The target is a HEAT repeat domain-containing protein from unclassified candidate division NC10.

Target sequence: MGDSEQKRTAEEIRMRLEGLRGQDLTDAQVEAEVRDLLASGQAALPILLAQFREEDETLLAVATQALKAWEEPRPVEPLLDLLRDSEVGDLSKALILNILERYGLDVDDPELLGLGIDLEEYGVDADGNGNGKGSPG

Starting binder: MKKEEFLELLKYVMAGADDEESIERLVKAISEKTGFSEEEIRPLLDRMMKFMGARAAERALVLVYLYYLARRAQ

Here is the predicted structure of the unmutated complex.
């Protein structure tokens, strides 16, 4: 194939994505960006993962779709690292779970994902504090 | 929330329709289990639905709040 040399550097990928920040992309534009990111190979991966810490919704949409379509080997462990990170926001965590489910992981059981969650301690106060209010009531 | 209660909530999501009534029941159930108000929970769900299908967003919401409660318990 005459196109085997279409690798972009991480810097070129980063600059491209930064140019998209905050824009209202059409579905066709998202699809084209996703295709380019997948063709860029492993150089794109750290840049896509970084979007889950920054939470620009345009870039999140592109990154989520690219990672859902990521070929083997899929970046399961880096995504699990993001889930474990307390600084990663809830929207990003939800999107990561959606990606992992697309990969076929059983997201219904956090213990199987290796998240270090002990569900027996989830309701830490058996007689009332486990149902405590976190809101005005 | 014990693992069994968590799994039952996930089964409810998997079996339910994606209509407004089913979503309202889910948000209320999460509110009761976590203590967060429905006014805090629902906007997060609505944002998640922009990125994924309603069923996937509902599942992810349950998992995110399970993770939050587990961290709080530590």
């Amino acid at each position: 194939m005459g196109d085997s040399e279409q690798k972009r550097t991480a810097e070129e990928i980063r600059m491209r994505l930064e140019g998209l920040r905050g824009q209202d992309l059409t579905d066709a534009q998202v699809e084209a960006e996703v295709r380019d990111l997948l063709a860029s190979g492993q150089a794109a991966l750290p840049i896509l993962l970084a979007q889950f810490r920054e939470e620009d919704e345009t870039l999140l949409a592109v990154a989520t779709q690219a990672l859902k379509a990521w070929e083997e080997p899929r970046p399961v462990e880096p995504l699990l690292d993001l889930l474990r990170d307390s600084e990663v926001g809830d929207l990003s965590k939800a999107l990561i779970l959606n990606i992992l489910e697309r990969y076929g992981l059983d997201v219904d059981d956090p213990e199987l994902l290796g998240l270090g969650i002990d569900l027996e301690e989830y309701g830490v106060d058996a007689d009332g504090n486990g149902n405590g209010k976190g809101s005005p009531g | 929330m014990k693992k069994e209660e968590f799994l039952e909530l996930l089964k409810y999501v998997m079996a339910g329709a994606d209509d407004e009534e089913s979503i309202e029941r889910l948000v209320k159930a999460i509110s009761e289990k976590t203590g967060f108000s429905e006014e805090e929970i629902r906007p997060l769900l609505d944002r998640m639905m922009k990125f994924m299908g309603a069923r996937a967003a509902e599942r992810a919401l349950v998992l995110v709040y399970l993770y939050y409660l587990a961290r709080r318990a530590q």

All structures and effects described here are computed predictions and may not reflect real binding.

## Variant 1

Q: Binder F51, on helix 3, nestles among target E57, L60, A61, L91 and L95. On helix 4, R59 pairs with target E101 and D108, L66 touches L119, and Y67 hydrogen-bonds to the L83 and R84 backbone. Which describes F51E+R59N+L66W+Y67D: stronger or weaker than the parent, our best design so far?

A: Far weaker, by prediction, with no reliable pose. Swapping two interface aromatics for acids probably suits this acidic target poorly.

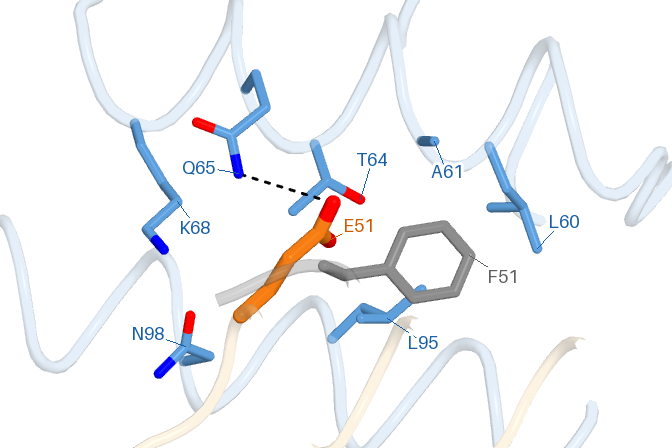
F51E near target L60, A61 and L95, with the old side chain gray, the new orange and target residues blue. These views use one predicted model apiece and draw its polar contacts as dashes; the text follows the consensus of the predictions, so the two can differ.

## Variant 2

Q: Binder L66, Y67 and R71 touch target L119, I117 and S86 respectively; loop residue S37 makes no contact. Does S37P+L66R+Y67E+R71Q damage binding?

A: It does; predicted binding suffers badly and the pose is uncertain. Charges may be unwelcome against these hydrophobic partners.

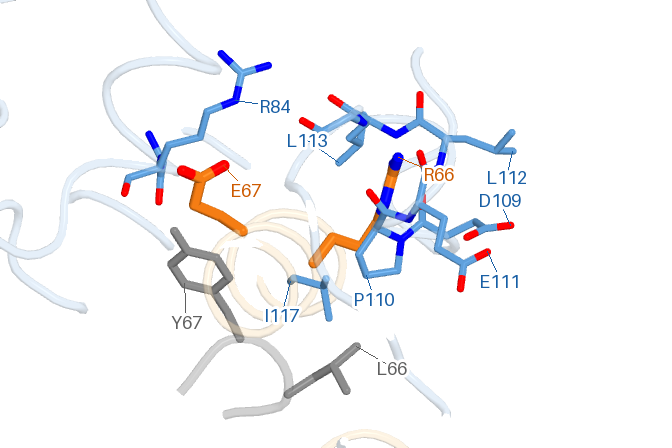
Y67E+L66R on the parent's pose, near target R84, P110 and I117.

## Variant 3

Q: Binder R47 pairs with target E57, V64 sits against D90, K93 and A94, and L69 touches Y122; Q74 is free. Is R47V+V64W+L69F+Q74F a weaker or stronger partner?

A: Much weaker, it appears, with no dependable modelled complex. Tryptophan may not fit valine's space, and R47's salt bridge is forfeited.

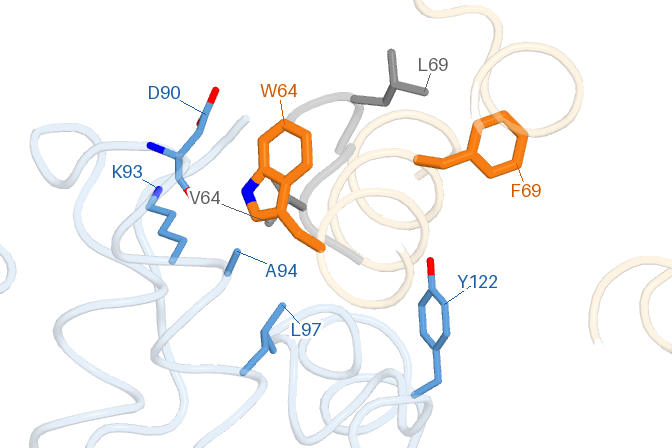
V64W+L69F near target D90, A94 and Y122.

## Variant 4

Q: Binder M48 and A60 both touch target A94, and L66 touches L119; L61 has no partner. Is M48I+A60R+L61A+L66K likely to hurt the interaction?

A: Yes, severely, according to the prediction, which finds no convincing placement. Two new charges at nonpolar contacts are possible causes.

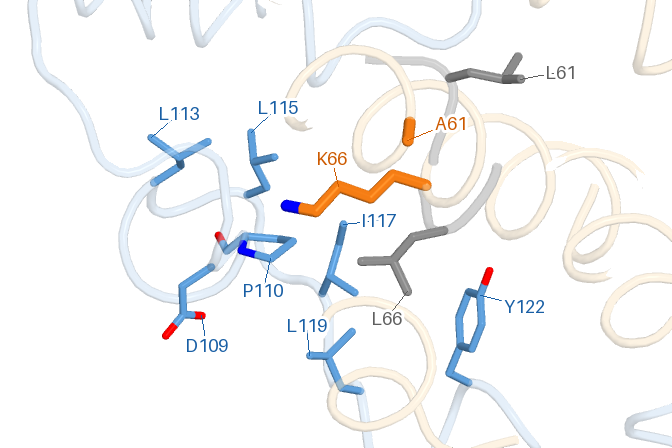
L66K+L61A on the parent's pose, near target P110 and L119.

## Variant 5

Q: Of binder G35, L66 and Y68, only L66 touches the target, at L119. Does G35S+L66Y+Y68K make the binder stickier?

A: Yes, it is predicted stickier and becomes the parent. The pose shifts: Y66 takes over from binder F6 against target P110, and K68 forms a salt bridge with target D90. Ring-on-proline packing and charge pairing could both help.

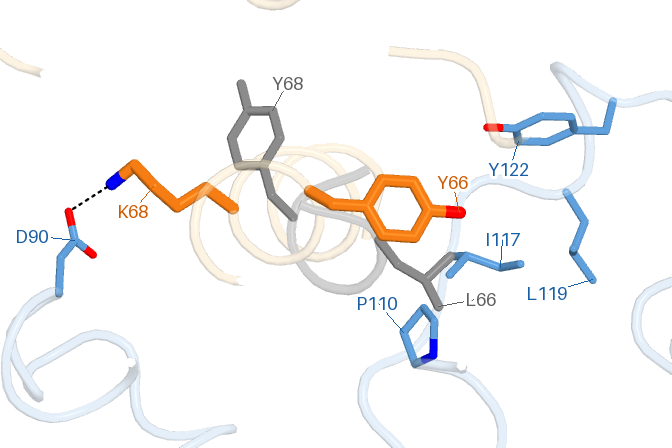
L66Y+Y68K near target D90 and P110.

## Variant 6

Q: Binder A73, late in helix 4, has no steady partner. Is A73K going to bind worse?

A: No, about equally in the prediction, so the parent stays. The lysine only grazes target Y122.

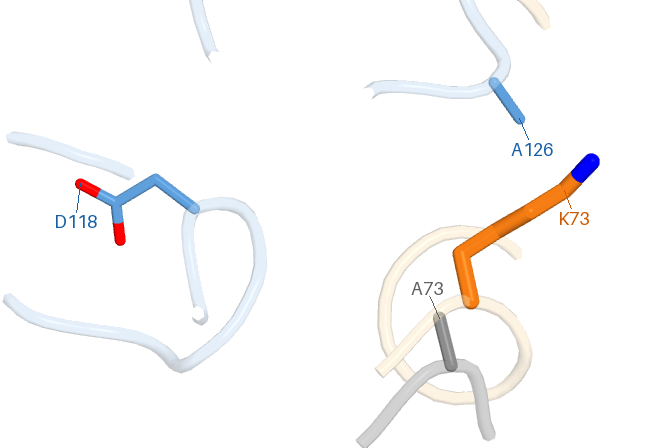
A73K near target D118 and A126.

## Variant 7

Q: Binder A70, on helix 4, touches target I117. Which describes A70I: a stronger binder or a weaker one?

A: A stronger one, as modelled, and it is carried forward. I70 reaches both target I117 and Y122, while binder R71 gains contact with target R84. The larger hydrophobic side chain probably fills space that alanine leaves empty.

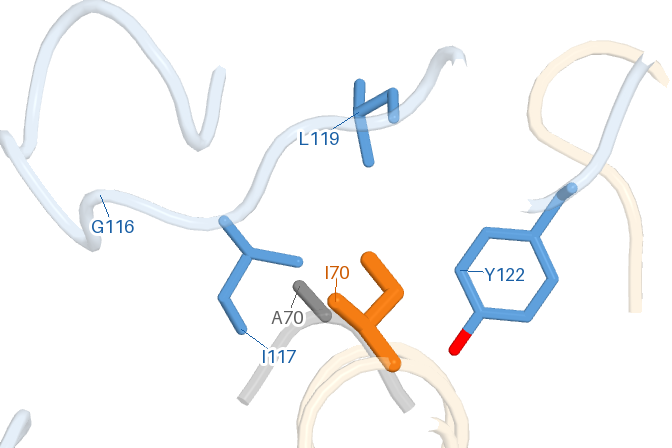
A70I near target I117 and Y122.

## Variant 8

Q: Binder L44, on helix 3, touches target D90 and L91, V64 meets A94, and R71 hydrogen-bonds to R84's backbone. Does L44I+V64A+R71K damage binding?

A: It does; predicted binding drops sharply, leaving no trustworthy pose. These conservative swaps may together spoil a close fit.

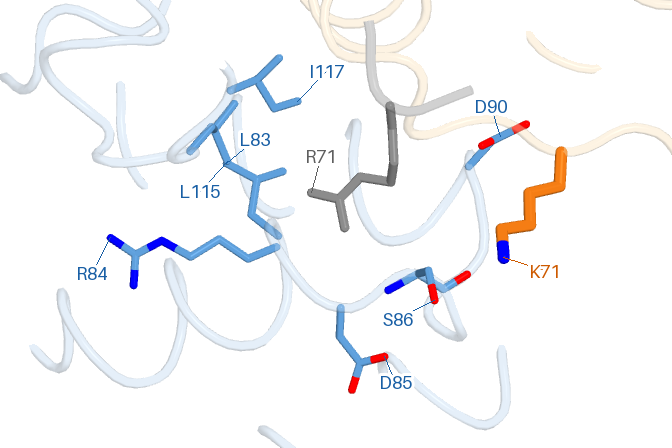
R71K on the parent's pose, near target R84 and S86.

## Variant 9

Q: Binder L63 touches target L97 and V107, Y67 now lies against P110, L113 and L115, and K68 pairs with D90; L69 is free. Is L63M+Y67R+K68E+L69M a weaker or stronger partner?

A: Far weaker, the prediction suggests, with docking unresolved. E68 might repel target D90, and arginine seems ill-suited to Y67's hydrophobic patch.

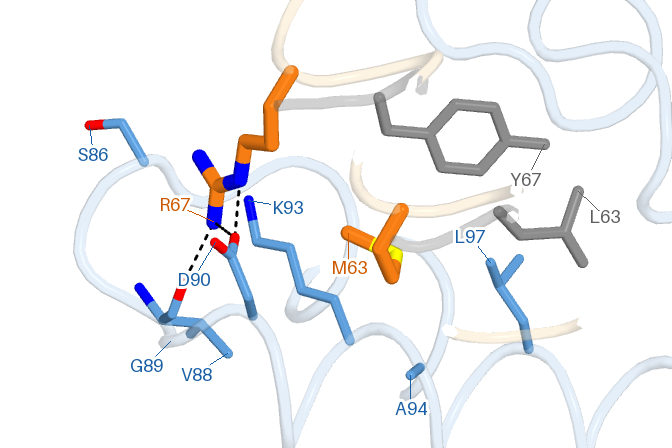
Y67R+L63M near target D90, K93 and L97.

## Variant 10

Q: Binder A60, on helix 4, touches target A94; S35, P43 and L69 touch nothing. Is S35G+P43N+A60Y+L69Y likely to hurt the interaction?

A: No, it is expected to help and becomes the parent. Y60 spans target A94, L97 and N98 and hydrogen-bonds to E101. As the only mutated residue touching the target, it is the likeliest contributor, though it isn't tested alone.

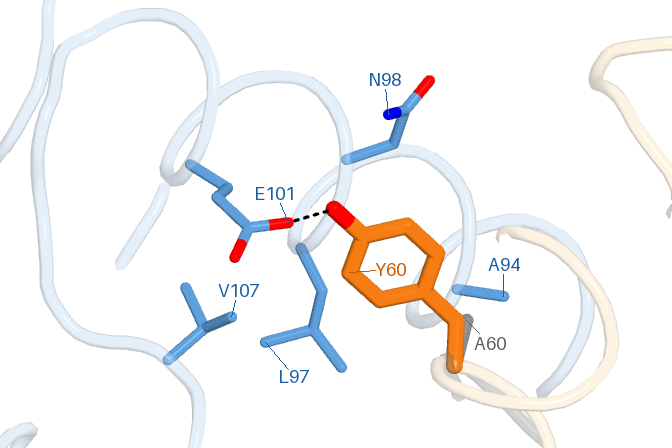
A60Y near target A94, L97, N98 and E101.

## Variant 11

Q: Binder Y60 bonds to target E101, L63 touches L97, V107 and D108, and K68 pairs with D90. Does Y60N+L63H+K68F make the binder stickier?

A: No, less sticky by prediction. In a shifted pose, N60 bonds to target A94's backbone, H63 bonds to D108, and F68 meets L83, K93 and L115. These apparently cannot replace the tyrosine's broad contact and the salt bridge.

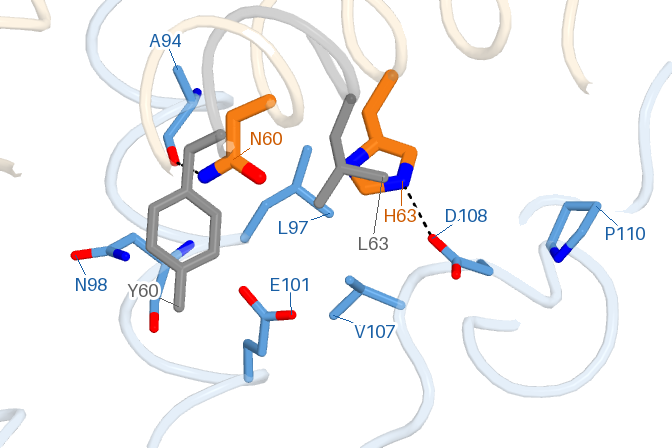
Y60N+L63H near target A94, E101 and D108.

## Variant 12

Q: Binder L63 touches target L97, V107 and D108, and V64 touches D90, K93 and A94; Q74 is free. Is L63F+V64Q+Q74N going to bind worse?

A: Yes, worse in the prediction. F63 loses target L97, Q64 trades its packing for a hydrogen bond to D90, and N74 skims V124. The lost hydrophobic contact probably outweighs the new bond.

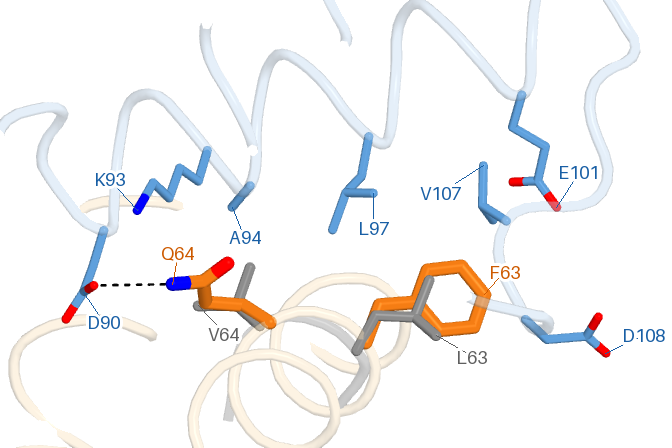
V64Q+L63F near target D90, A94 and V107.

## Variant 13

Q: Binder L7, on helix 1, brushes target D108, and L44 touches D90 and L91. Which describes L7S+L44Y: stronger or weaker?

A: Much weaker, as computed. Y44 keeps both partners and S7 loses only a glancing touch, so the contacts don't explain the drop.

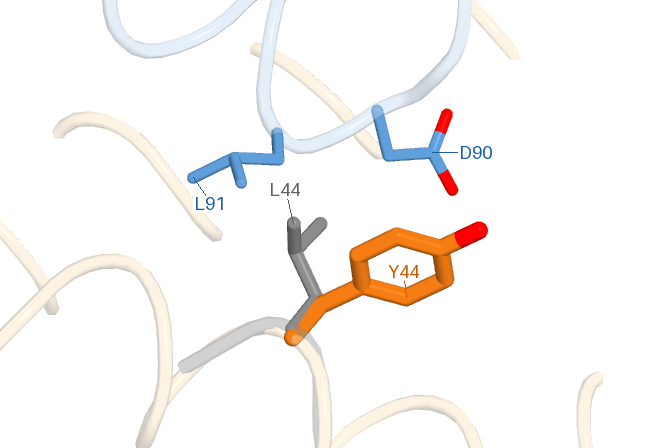
L44Y near target D90 and L91, with the parent overlaid on the new pose.

## Variant 14

Q: Binder L44 touches target D90 and L91, F51 occupies the L60, A61 and L95 pocket, and L63 meets L97 and V107. Does L44D+F51W+L63Q damage binding?

A: It does; predicted binding suffers. W51 keeps its partners and Q63 bonds to target V107's backbone. However, D44 sits beside target D90, probably repelling it, and binder R47 loses its salt bridge to target E57.

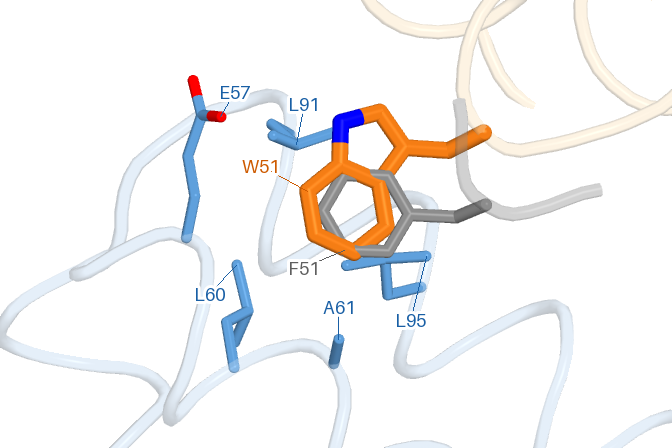
F51W among target E57, L60, A61, L91 and L95.

## Variant 15

Q: Neither binder M1, at the N-terminus, nor L61, on helix 4, has a steady target partner. Is M1S+L61V a weaker or stronger partner?

A: Stronger, it appears from the prediction, and both mutations are kept. Neither new residue contacts the target, but binder M48 gains target L91 and L95, while L63 loses L97 and R71 loses S86. Any benefit is probably indirect.

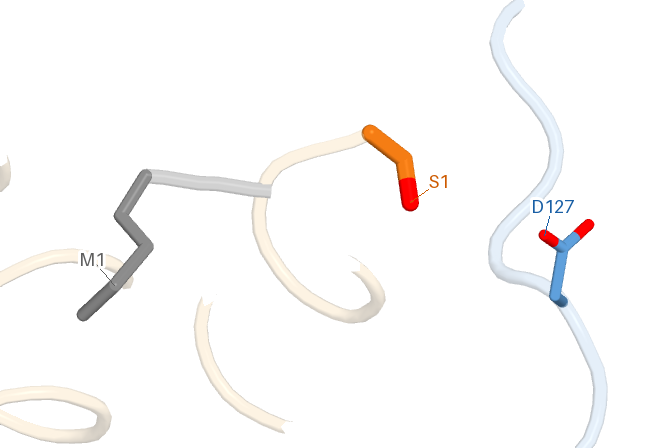
M1S near target D127, with the parent overlaid on the new pose.

## Variant 16

Q: Binder L44 touches target D90 and L91, terminal Q74 now touches I117, and K2 is free. Is K2D+L44Y+Q74L likely to hurt the interaction?

A: Yes, predicted binding falls steeply. Y44 bonds to target D90's backbone and L74 reaches L83, K93 and L115, but the pose shifts and binder R47 loses target E55 and L91. Tyrosine may be too bulky at 44.

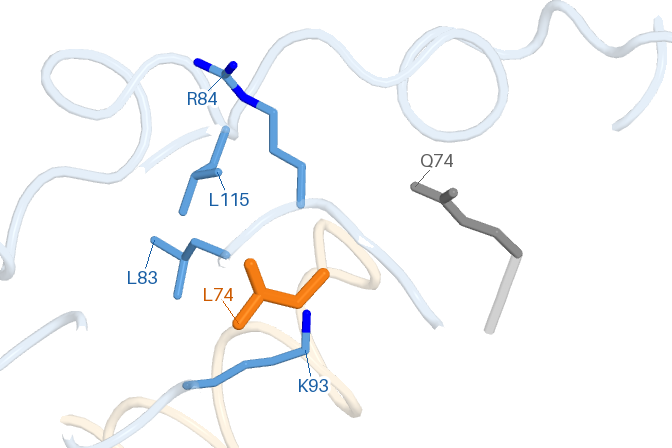
Q74L near target L83, K93 and L115, with the parent overlaid on the new pose.

## Variant 17

Q: Binder Y67 covers target L97, P110, L113 and L115 and bonds to V107's backbone; R71 bonds to R84's backbone, close to positive K93. Does Y67L+R71E make the binder stickier?

A: No, about equally sticky as modelled, so the parent stays. L67 touches target L83, L97, P110 and L115, while E71 just grazes L83 and K93. Retained hydrophobic packing and relieved repulsion may offset the lost hydrogen bonds.

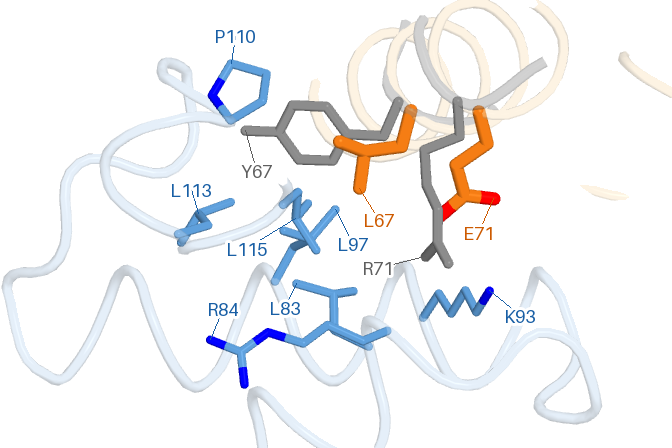
Y67L+R71E near target K93, L97, P110 and L115.

## Variant 18

Q: Binder L10 brushes target D108, L44 touches D90 and L91, and K50 pairs with E57. Is L10F+L44Y+K50W going to bind worse?

A: Yes, far worse by prediction, without a credible pose. Removing K50's charge may contribute, and L44Y again accompanies a large drop, though always with other mutations.

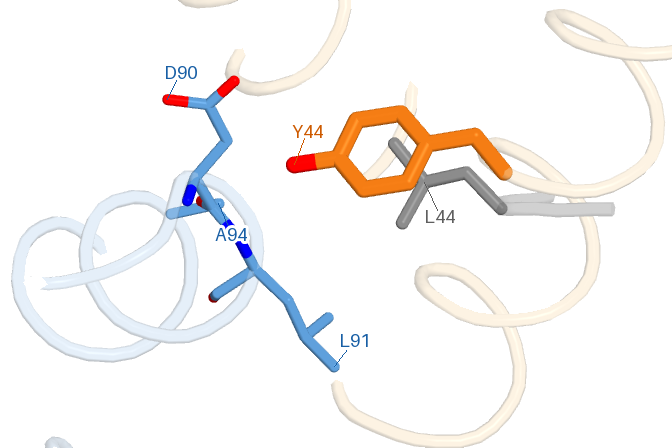
L44Y near target D90, L91 and A94.

## Variant 19

Q: Binder R25, on helix 2, and A73 make no steady target contact. Which describes R25L+A73L: stronger or weaker?

A: Neither; it is predicted to bind equivalently and isn't kept. Neither leucine engages the target, and binder L63 slips off target V107.

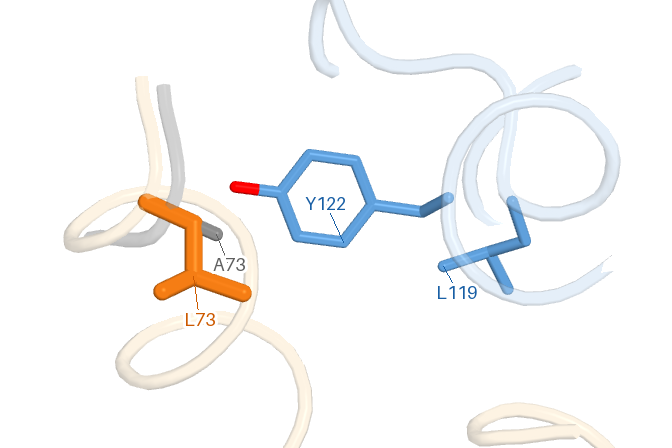
A73L near target L119 and Y122.

## What the predictions favor

The best design is variant 15, predicted to bind far better than the start, with a confidently modelled interface. It carries M1S+P43N+A60Y+L61V+L66Y+Y68K+L69Y+A70I.

Final binder: SKKEEFLELLKYVMAGADDEESIERLVKAISEKTGFSEEEIRNLLDRMMKFMGARAAERYVVLVYYYKYIRRAQ

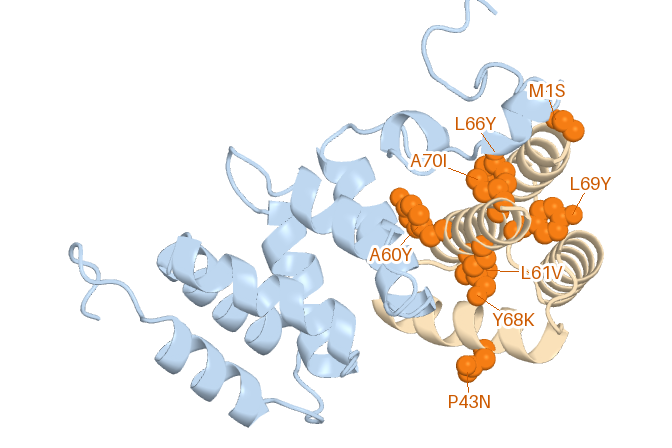
The final complex, with the target pale blue, the binder pale orange and changed side chains as orange spheres.

The predictions favor hydrophobic contacts from helices 3 and 4, edged with positive charge. Binder L44, M48 and F51 cover the surface around target L91 and L95. Y60 adds both packing and hydrogen bonds at target N98 and E101, while L63 and compact V64 meet target V107 and A94. Y66, Y67 and I70 cover the stretch from target P110 to I117. Position 67 appears to need hydrophobic bulk, with leucine tolerated alongside R71E.

Around these, binder R47, K50, R59 and K68 pair with target E55, E57, D90, E101 and D108.

The predictions discourage charges at binder positions 51, 66 and 67, acids at 44 or 68 beside target D90, and replacing L44 or V64, although all these warnings come from combined mutations. The substitutions tried at 73 make little predicted difference.